Researcher: The target is the bacterial tRNA methyltransferase TrmO: MKVCYETIGEMHCEVKDPAIAPRFYTASTVKGVIEIYEPFLEGLDSLEEYEQIVVLFHFHLSEGYVLKQKSPTGRTKGVFSLCSPMRPNAIGMSVLKLVKVEPPFLHVEHVDLVDGTPILDIKPFKPPEGC

The starting design is an 84-residue minibinder: GKEVQKKAQKLIDEFYDEVKPVAQALENGEISLEEAYDKMVAIDDKSGEKFKEIVKGSAEELKQIIEQYQGIKQNAKWFLLYHQ

Here is the predicted structure of the unmutated complex.
């Protein structure tokens, strides 16, 4: 069964080409603006109440997949126990700091997506208590 | 060519080899999450400068290797996040 999604928006940020300078980002390194397309703007209601959001996106520059890969500790794990883009459906997930909601724009920090990344969905995020 | 791919692959292997002991140390409780973050950022900054030079002008032929590099970064990022 094939399932098709439409993008709801696009990431705008300073990271233009992952091939040239891919790197880890810490909590305040890269800022960005998520543009939400006009048909979906009413879905942003109340989102400003959250300090963090989960952004689901398409790794649009990734091709193919590998079902078993090495983890950061050296163990071989199945791809569903990992977060590599080389997965059957190249769906990415990032937890970003939500700074401001100014429709059609979401101002975010801790961006680890490239400029132009298609956004599939957004959900609220709350970190675990005691952190 | 073949020489550029070999060089890029060697860098990625070296990057992974530097990440692995940090991830193991965090998992074993030998270092704090903050310390692991700092170490991995430093490793990533060093690796990124070298990788940028290797990929310069050859990004298309290195696409698969760039994806492997991105995969290691994504796995390390979420590994750290899951330890919060």

Where do they meet?

Modeller: Mostly on target loops. The binder's first helix lies against Lys70 to Gly74, its second against Ile20 and Phe24, and its third reaches Glu63, Cys83 and Asp112. All structures and outcomes here are computed, not measured.

Researcher: What does methionine in place of the binder's Glu27 do?

Modeller: It is expected to hurt badly. Glutamate rests against the target's Thr73, while methionine finds no lasting partner. This edge may prefer a polar side chain, though one lost contact hardly explains so large a drop.

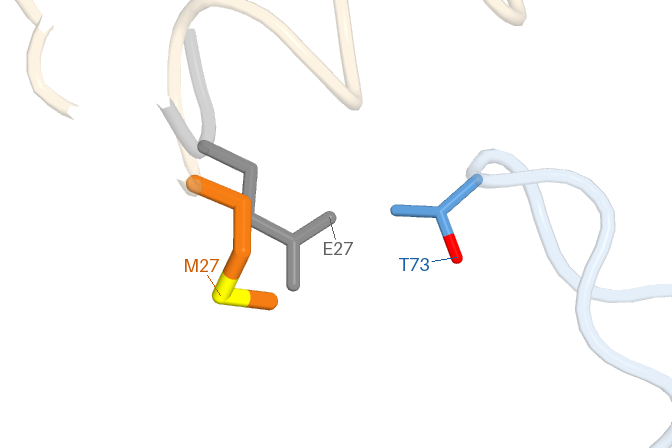
Methionine in place of Glu27 near Thr73, with the old side chain gray, the new one orange and target residues blue. These views use one predicted model apiece and draw its polar contacts as dashes; the discussion ignores those that don't recur across predictions.

Researcher: And methionine in place of Lys63?

Modeller: The prediction is essentially unchanged. Lysine forms a salt bridge with the target's Glu63, whereas methionine only grazes the target's Leu61, so that bridge seems dispensable. The starting design remains the current lead.

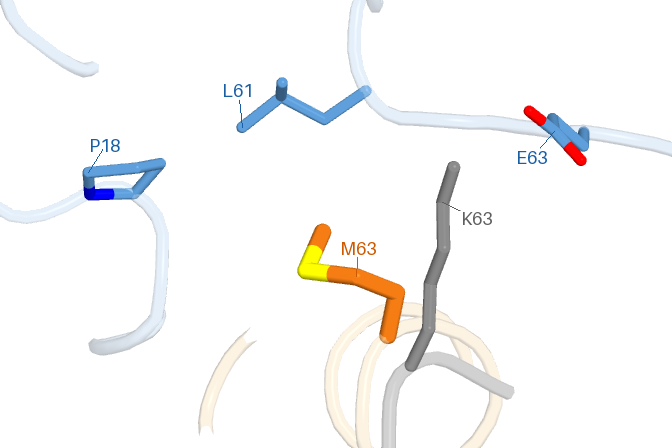
Methionine in place of Lys63, with target Pro18, Leu61 and Glu63.

Researcher: What about serine in place of Tyr16, alanine in place of Lys20 and asparagine in place of Gln24?

Modeller: That variant comes out behind in the prediction. Tyrosine lies against the target's Lys70 and hydrogen-bonds to the backbone of Ser71 and Gly74; the short serine keeps none of this. Alanine loses the target's Gly74, while asparagine preserves glutamine's bond to Thr73. Lost reach is a plausible cause, but no single edit can be blamed.

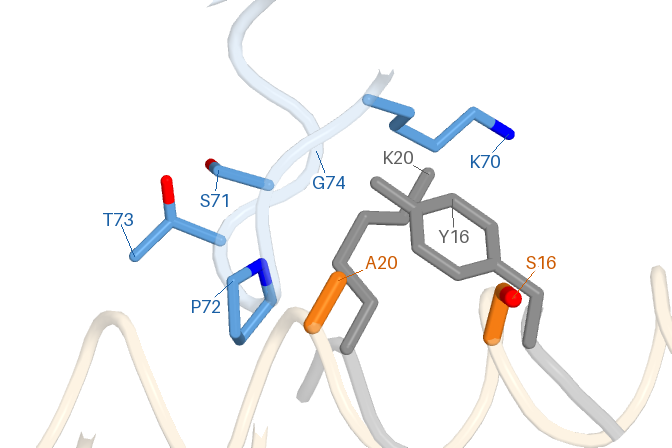
Serine in place of Tyr16 and alanine in place of Lys20, with target Lys70 to Gly74.

Researcher: Alanine in place of Ile66, on the third helix?

Modeller: It is a poorer predicted binder. Both residues touch the target's Ala19, but alanine offers less hydrophobic surface, and the binder's Lys52 loses the target's Ile20. Bulk probably helps seat this loop.

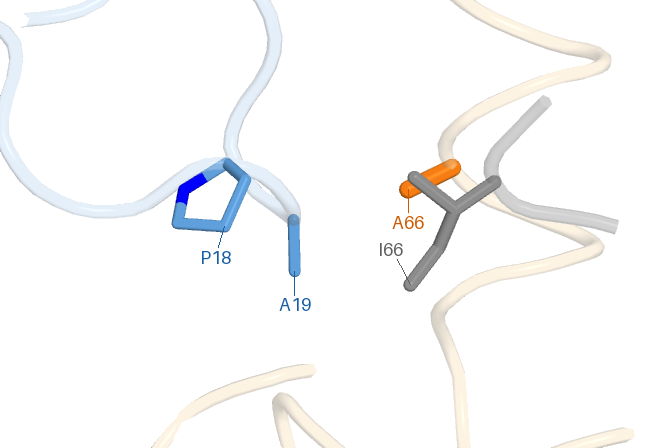
Alanine in place of Ile66, with target Pro18 and Ala19.

Researcher: How does tyrosine in place of Lys73 fare?

Modeller: It is expected to be a stronger binder, and becomes the current lead. Lysine touches the target's Phe24 and bonds to the Pro22 backbone. Tyrosine keeps Phe24 and instead hydrogen-bonds to the target's Asp112 and Tyr25 backbone. The binder's Tyr37 and Val41 also close onto Phe24. A ring with a hydroxyl apparently suits this partly aromatic, partly polar spot.

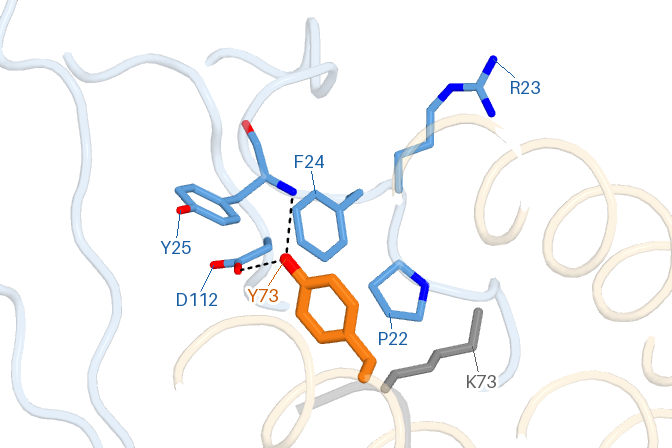
Tyrosine in place of Lys73, with target Pro22 to Tyr25 and Asp112.

Researcher: Glycine in place of Ala23?

Modeller: That edit is expected to hurt. Alanine's methyl group sits against the target's Pro72 and Thr73, which glycine scarcely reaches. Glycine may also loosen the first helix.

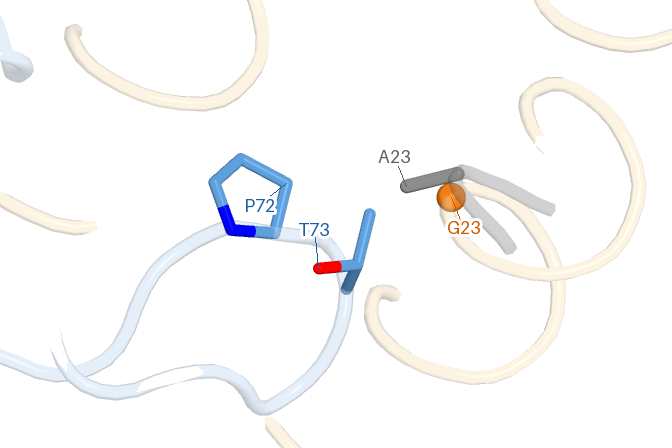
Glycine in place of Ala23, with target Pro72 and Thr73.

Researcher: Valine in place of Gln70?

Modeller: The variant falls far behind in the prediction. Glutamine lies against the target's Phe59 and Pro85; valine keeps Pro85 but trades Phe59 for Pro22. The shorter, branched side chain probably cannot span the gap, and it is less suited to a helix.

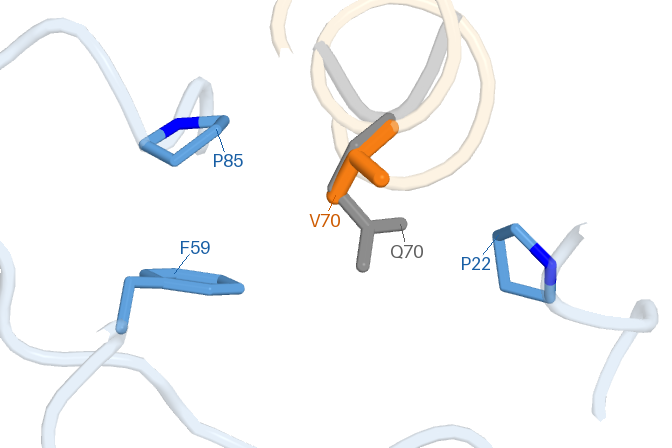
Valine in place of Gln70, with target Pro22, Phe59 and Pro85.

Researcher: Suppose glycine in place of Ala23 comes with arginine in place of Asp44 and asparagine in place of Glu67?

Modeller: This is expected to be a weaker binder. Glycine again thins the contact with the target's Pro72. Arginine moves aspartate's backbone bond from the target's Phe24 to Ala21, and asparagine loses glutamate's hydrogen bonds to Ser62 and the Glu63 backbone. Since glycine alone is unfavorable, the effect of the other two is unclear.

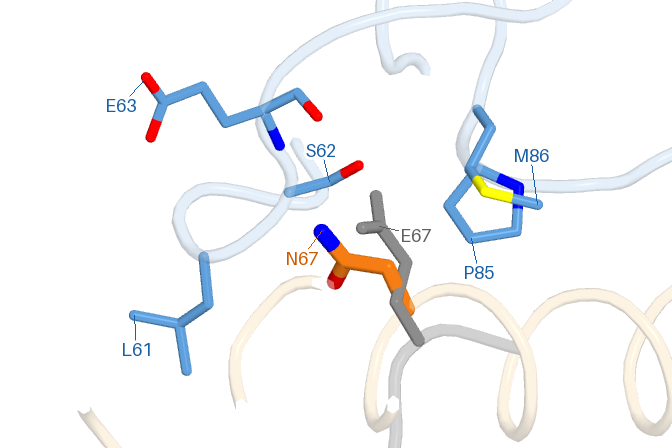
Asparagine in place of Glu67, with target Ser62, Glu63 and Met86.

Researcher: What about glutamate in place of Asp45, arginine in place of Lys63 and isoleucine in place of Leu81?

Modeller: Together they come out ahead in the prediction, and all three join Tyr73 in the current lead. The partners stay the same: salt bridges to the target's Arg23 and Glu63, and hydrophobic contact with its Tyr25, respectively. The contacts do not explain the gain, and no one edit can take the credit.

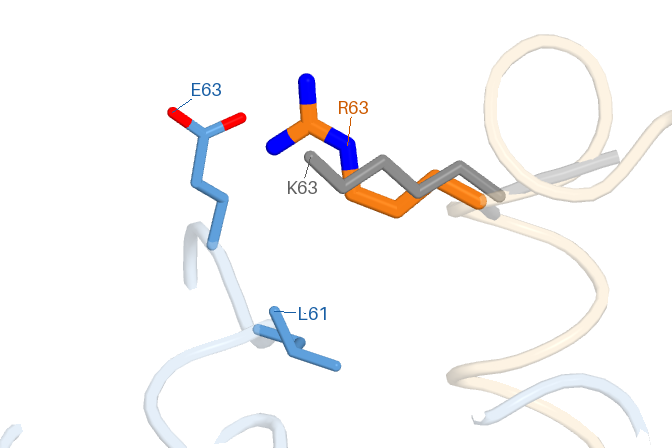
Arginine in place of Lys63, with target Leu61 and Glu63.

Researcher: Arginine in place of Gln24, glutamate in place of Tyr37 and glutamine in place of Asp44?

Modeller: The combination is expected to hurt. Arginine retains the bond to the target's Thr73, and the new glutamine keeps the one to Phe24 while adding Pro22. However, Tyr37 covers the target's Phe24, Tyr25 and Thr26 and hydrogen-bonds to Tyr25, while glutamate only brushes the latter two. Losing that aromatic cover may contribute.

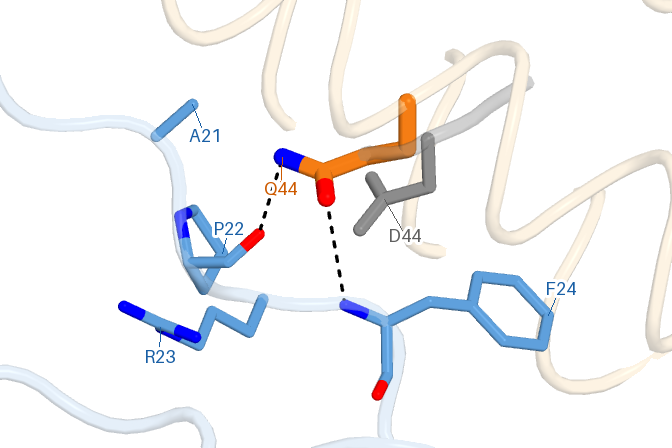
Glutamine in place of Asp44, with target Ala21 to Phe24.

Researcher: And glutamine in place of Asp44 with leucine in place of Phe51 and histidine in place of Lys52?

Modeller: That makes a poorer predicted binder. Leucine skims the target's Ala19 as phenylalanine does, and histidine keeps lysine's contact with Ile20. The clearest change is at binder position 44, whose backbone bond shifts from the target's Phe24 to Pro22.

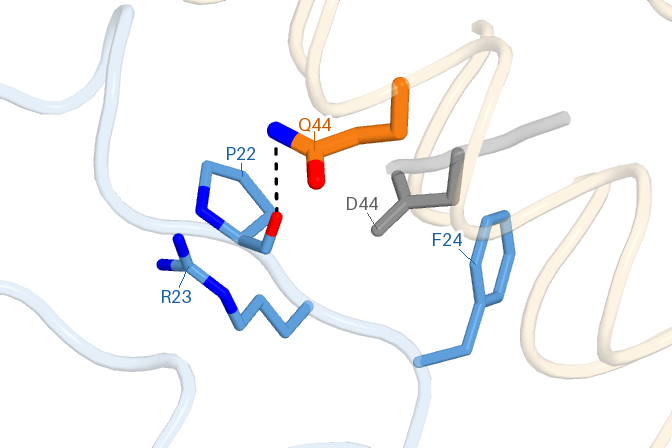
Glutamine in place of Asp44, with target Pro22, Arg23 and Phe24.

Researcher: Isoleucine in place of Val19, glycine in place of Ala23 and lysine in place of Ile81?

Modeller: The prediction puts this variant behind. The new isoleucine presses more closely on the target's Pro72, but glycine withdraws from it. Lysine leaves the target's Tyr25 for Val95, and the binder's Tyr73 loses its bond to Tyr25. Glycine could account for the result alone.

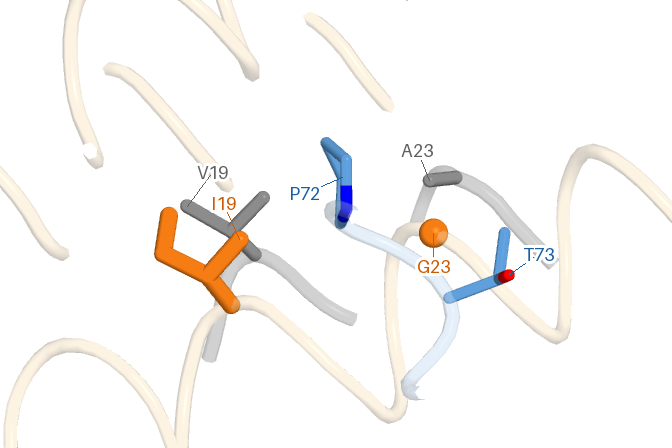
Glycine in place of Ala23 and isoleucine in place of Val19, with target Pro72 and Thr73.

Researcher: Arginine in place of Tyr16, lysine in place of Glu27 and aspartate in place of Glu67?

Modeller: This is expected to be a much weaker binder. No reliable bound arrangement emerges, so the new contacts are unknown. The original residues hold the target's Lys70 to Gly74 stretch and its Ser62 loop, and disturbing both may be too much.

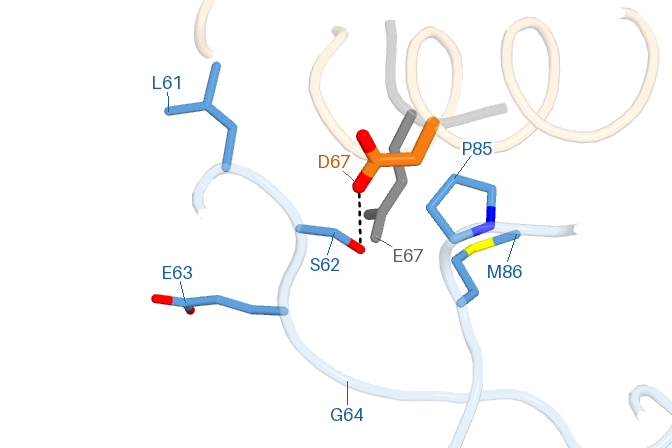
Aspartate in place of Glu67, with target Leu61 to Gly64 and Met86.

Researcher: What does glutamine in place of Asp44 do alone?

Modeller: It is expected to hurt. The backbone bond moves from the target's Phe24 to Pro22, while the binder's Tyr37 loses Phe24 and its Tyr73 loses the bond to Tyr25. Every replacement at position 44 is longer and lacks the negative charge, so a short acid may fit best near the target's Arg23.

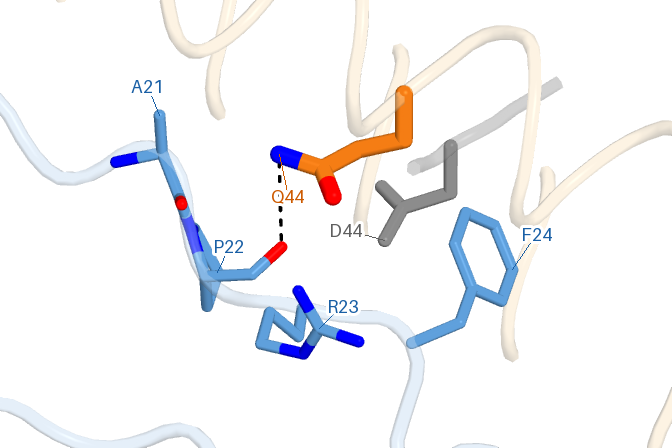
Glutamine in place of Asp44, with target Ala21 to Phe24.

Researcher: Aspartate in place of Tyr16, tryptophan in place of Lys52 and valine in place of Tyr73?

Modeller: The result is a far poorer predicted binder. Tryptophan extends from the target's Ile20 to Asp17 and Ala19. But aspartate hardly meets the target's Lys70, and valine touches only Pro22, so both tyrosines' hydrogen bonds disappear. Those losses probably outweigh the added surface.

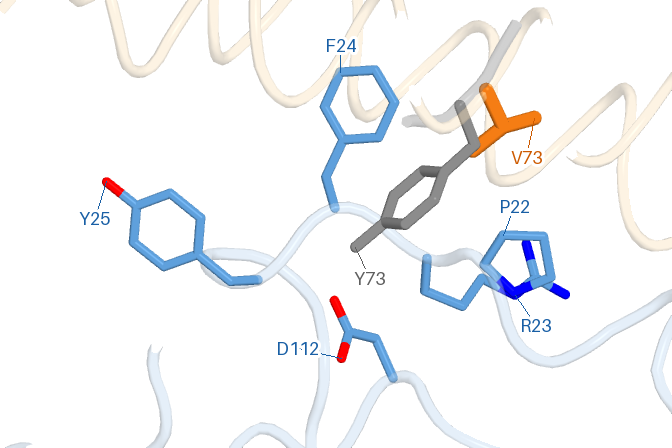
Valine in place of Tyr73, with target Pro22 to Tyr25 and Asp112.

Researcher: Glutamate in place of Lys20, lysine in place of Glu34 and lysine in place of Arg63?

Modeller: That variant comes out far behind in the prediction. Position 20 still meets the target's Thr73 and Gly74, position 34 has no stable partner either way, and position 63 keeps its salt bridge. However, the binder's Tyr37 loses the target's Phe24 and Tyr25. The charge reversals may shift the fit, but the direct contacts leave this unexplained.

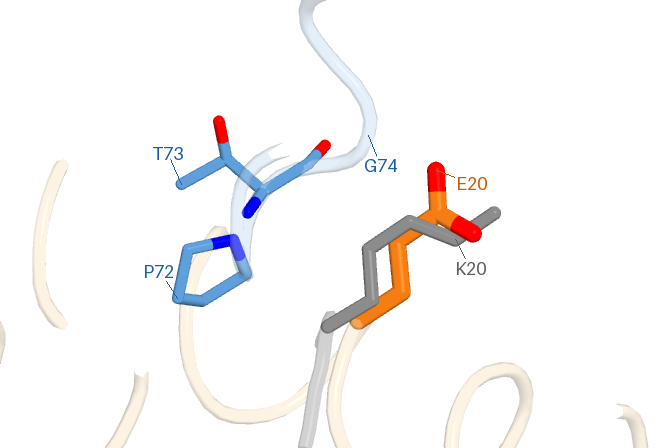
Glutamate in place of Lys20, with target Pro72, Thr73 and Gly74.

Researcher: Which design is best overall?

Modeller: The one carrying Glu45, Arg63, Tyr73 and Ile81, which is expected to be a much stronger binder than the start and has a confidently modelled interface: GKEVQKKAQKLIDEFYDEVKPVAQALENGEISLEEAYDKMVAIDEKSGEKFKEIVKGSAEELRQIIEQYQGIYQNAKWFLIYHQ

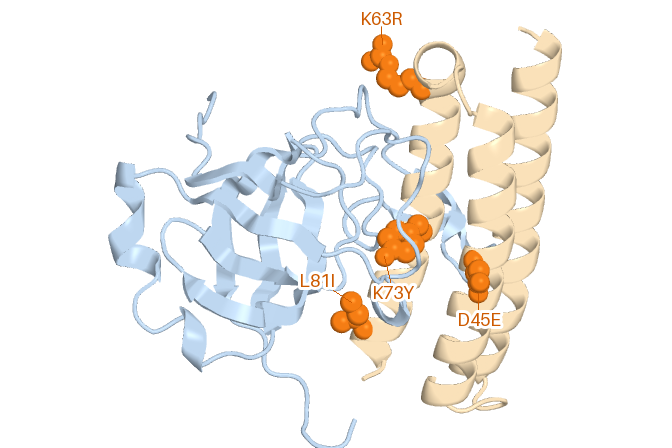
The final complex, with the target pale blue, the binder pale orange and side chains that differ from the start as orange spheres.

Researcher: So what does this target want from a binder?

Modeller: The predictions favor aromatic cover around the target's Phe24 and Tyr25: tyrosine at binder position 73, reaching Asp112, and probably at 37, alongside a short acid at 44. Along the target's Lys70 to Gly74 stretch, they favor alanine at 23, glutamate at 27 and, on evidence from combined edits, tyrosine at 16. On the third helix, they favor hydrophobic bulk at 66 and glutamine's reach at 70, while position 63 seems tolerant. The binder's Glu67, Asn75, Lys77 and Trp78 supply backbone hydrogen bonds, though none is varied alone. The predictions argue against glycine at 23, methionine at 27, a longer side chain at 44, and shortening the residues at 66, 70 or 73.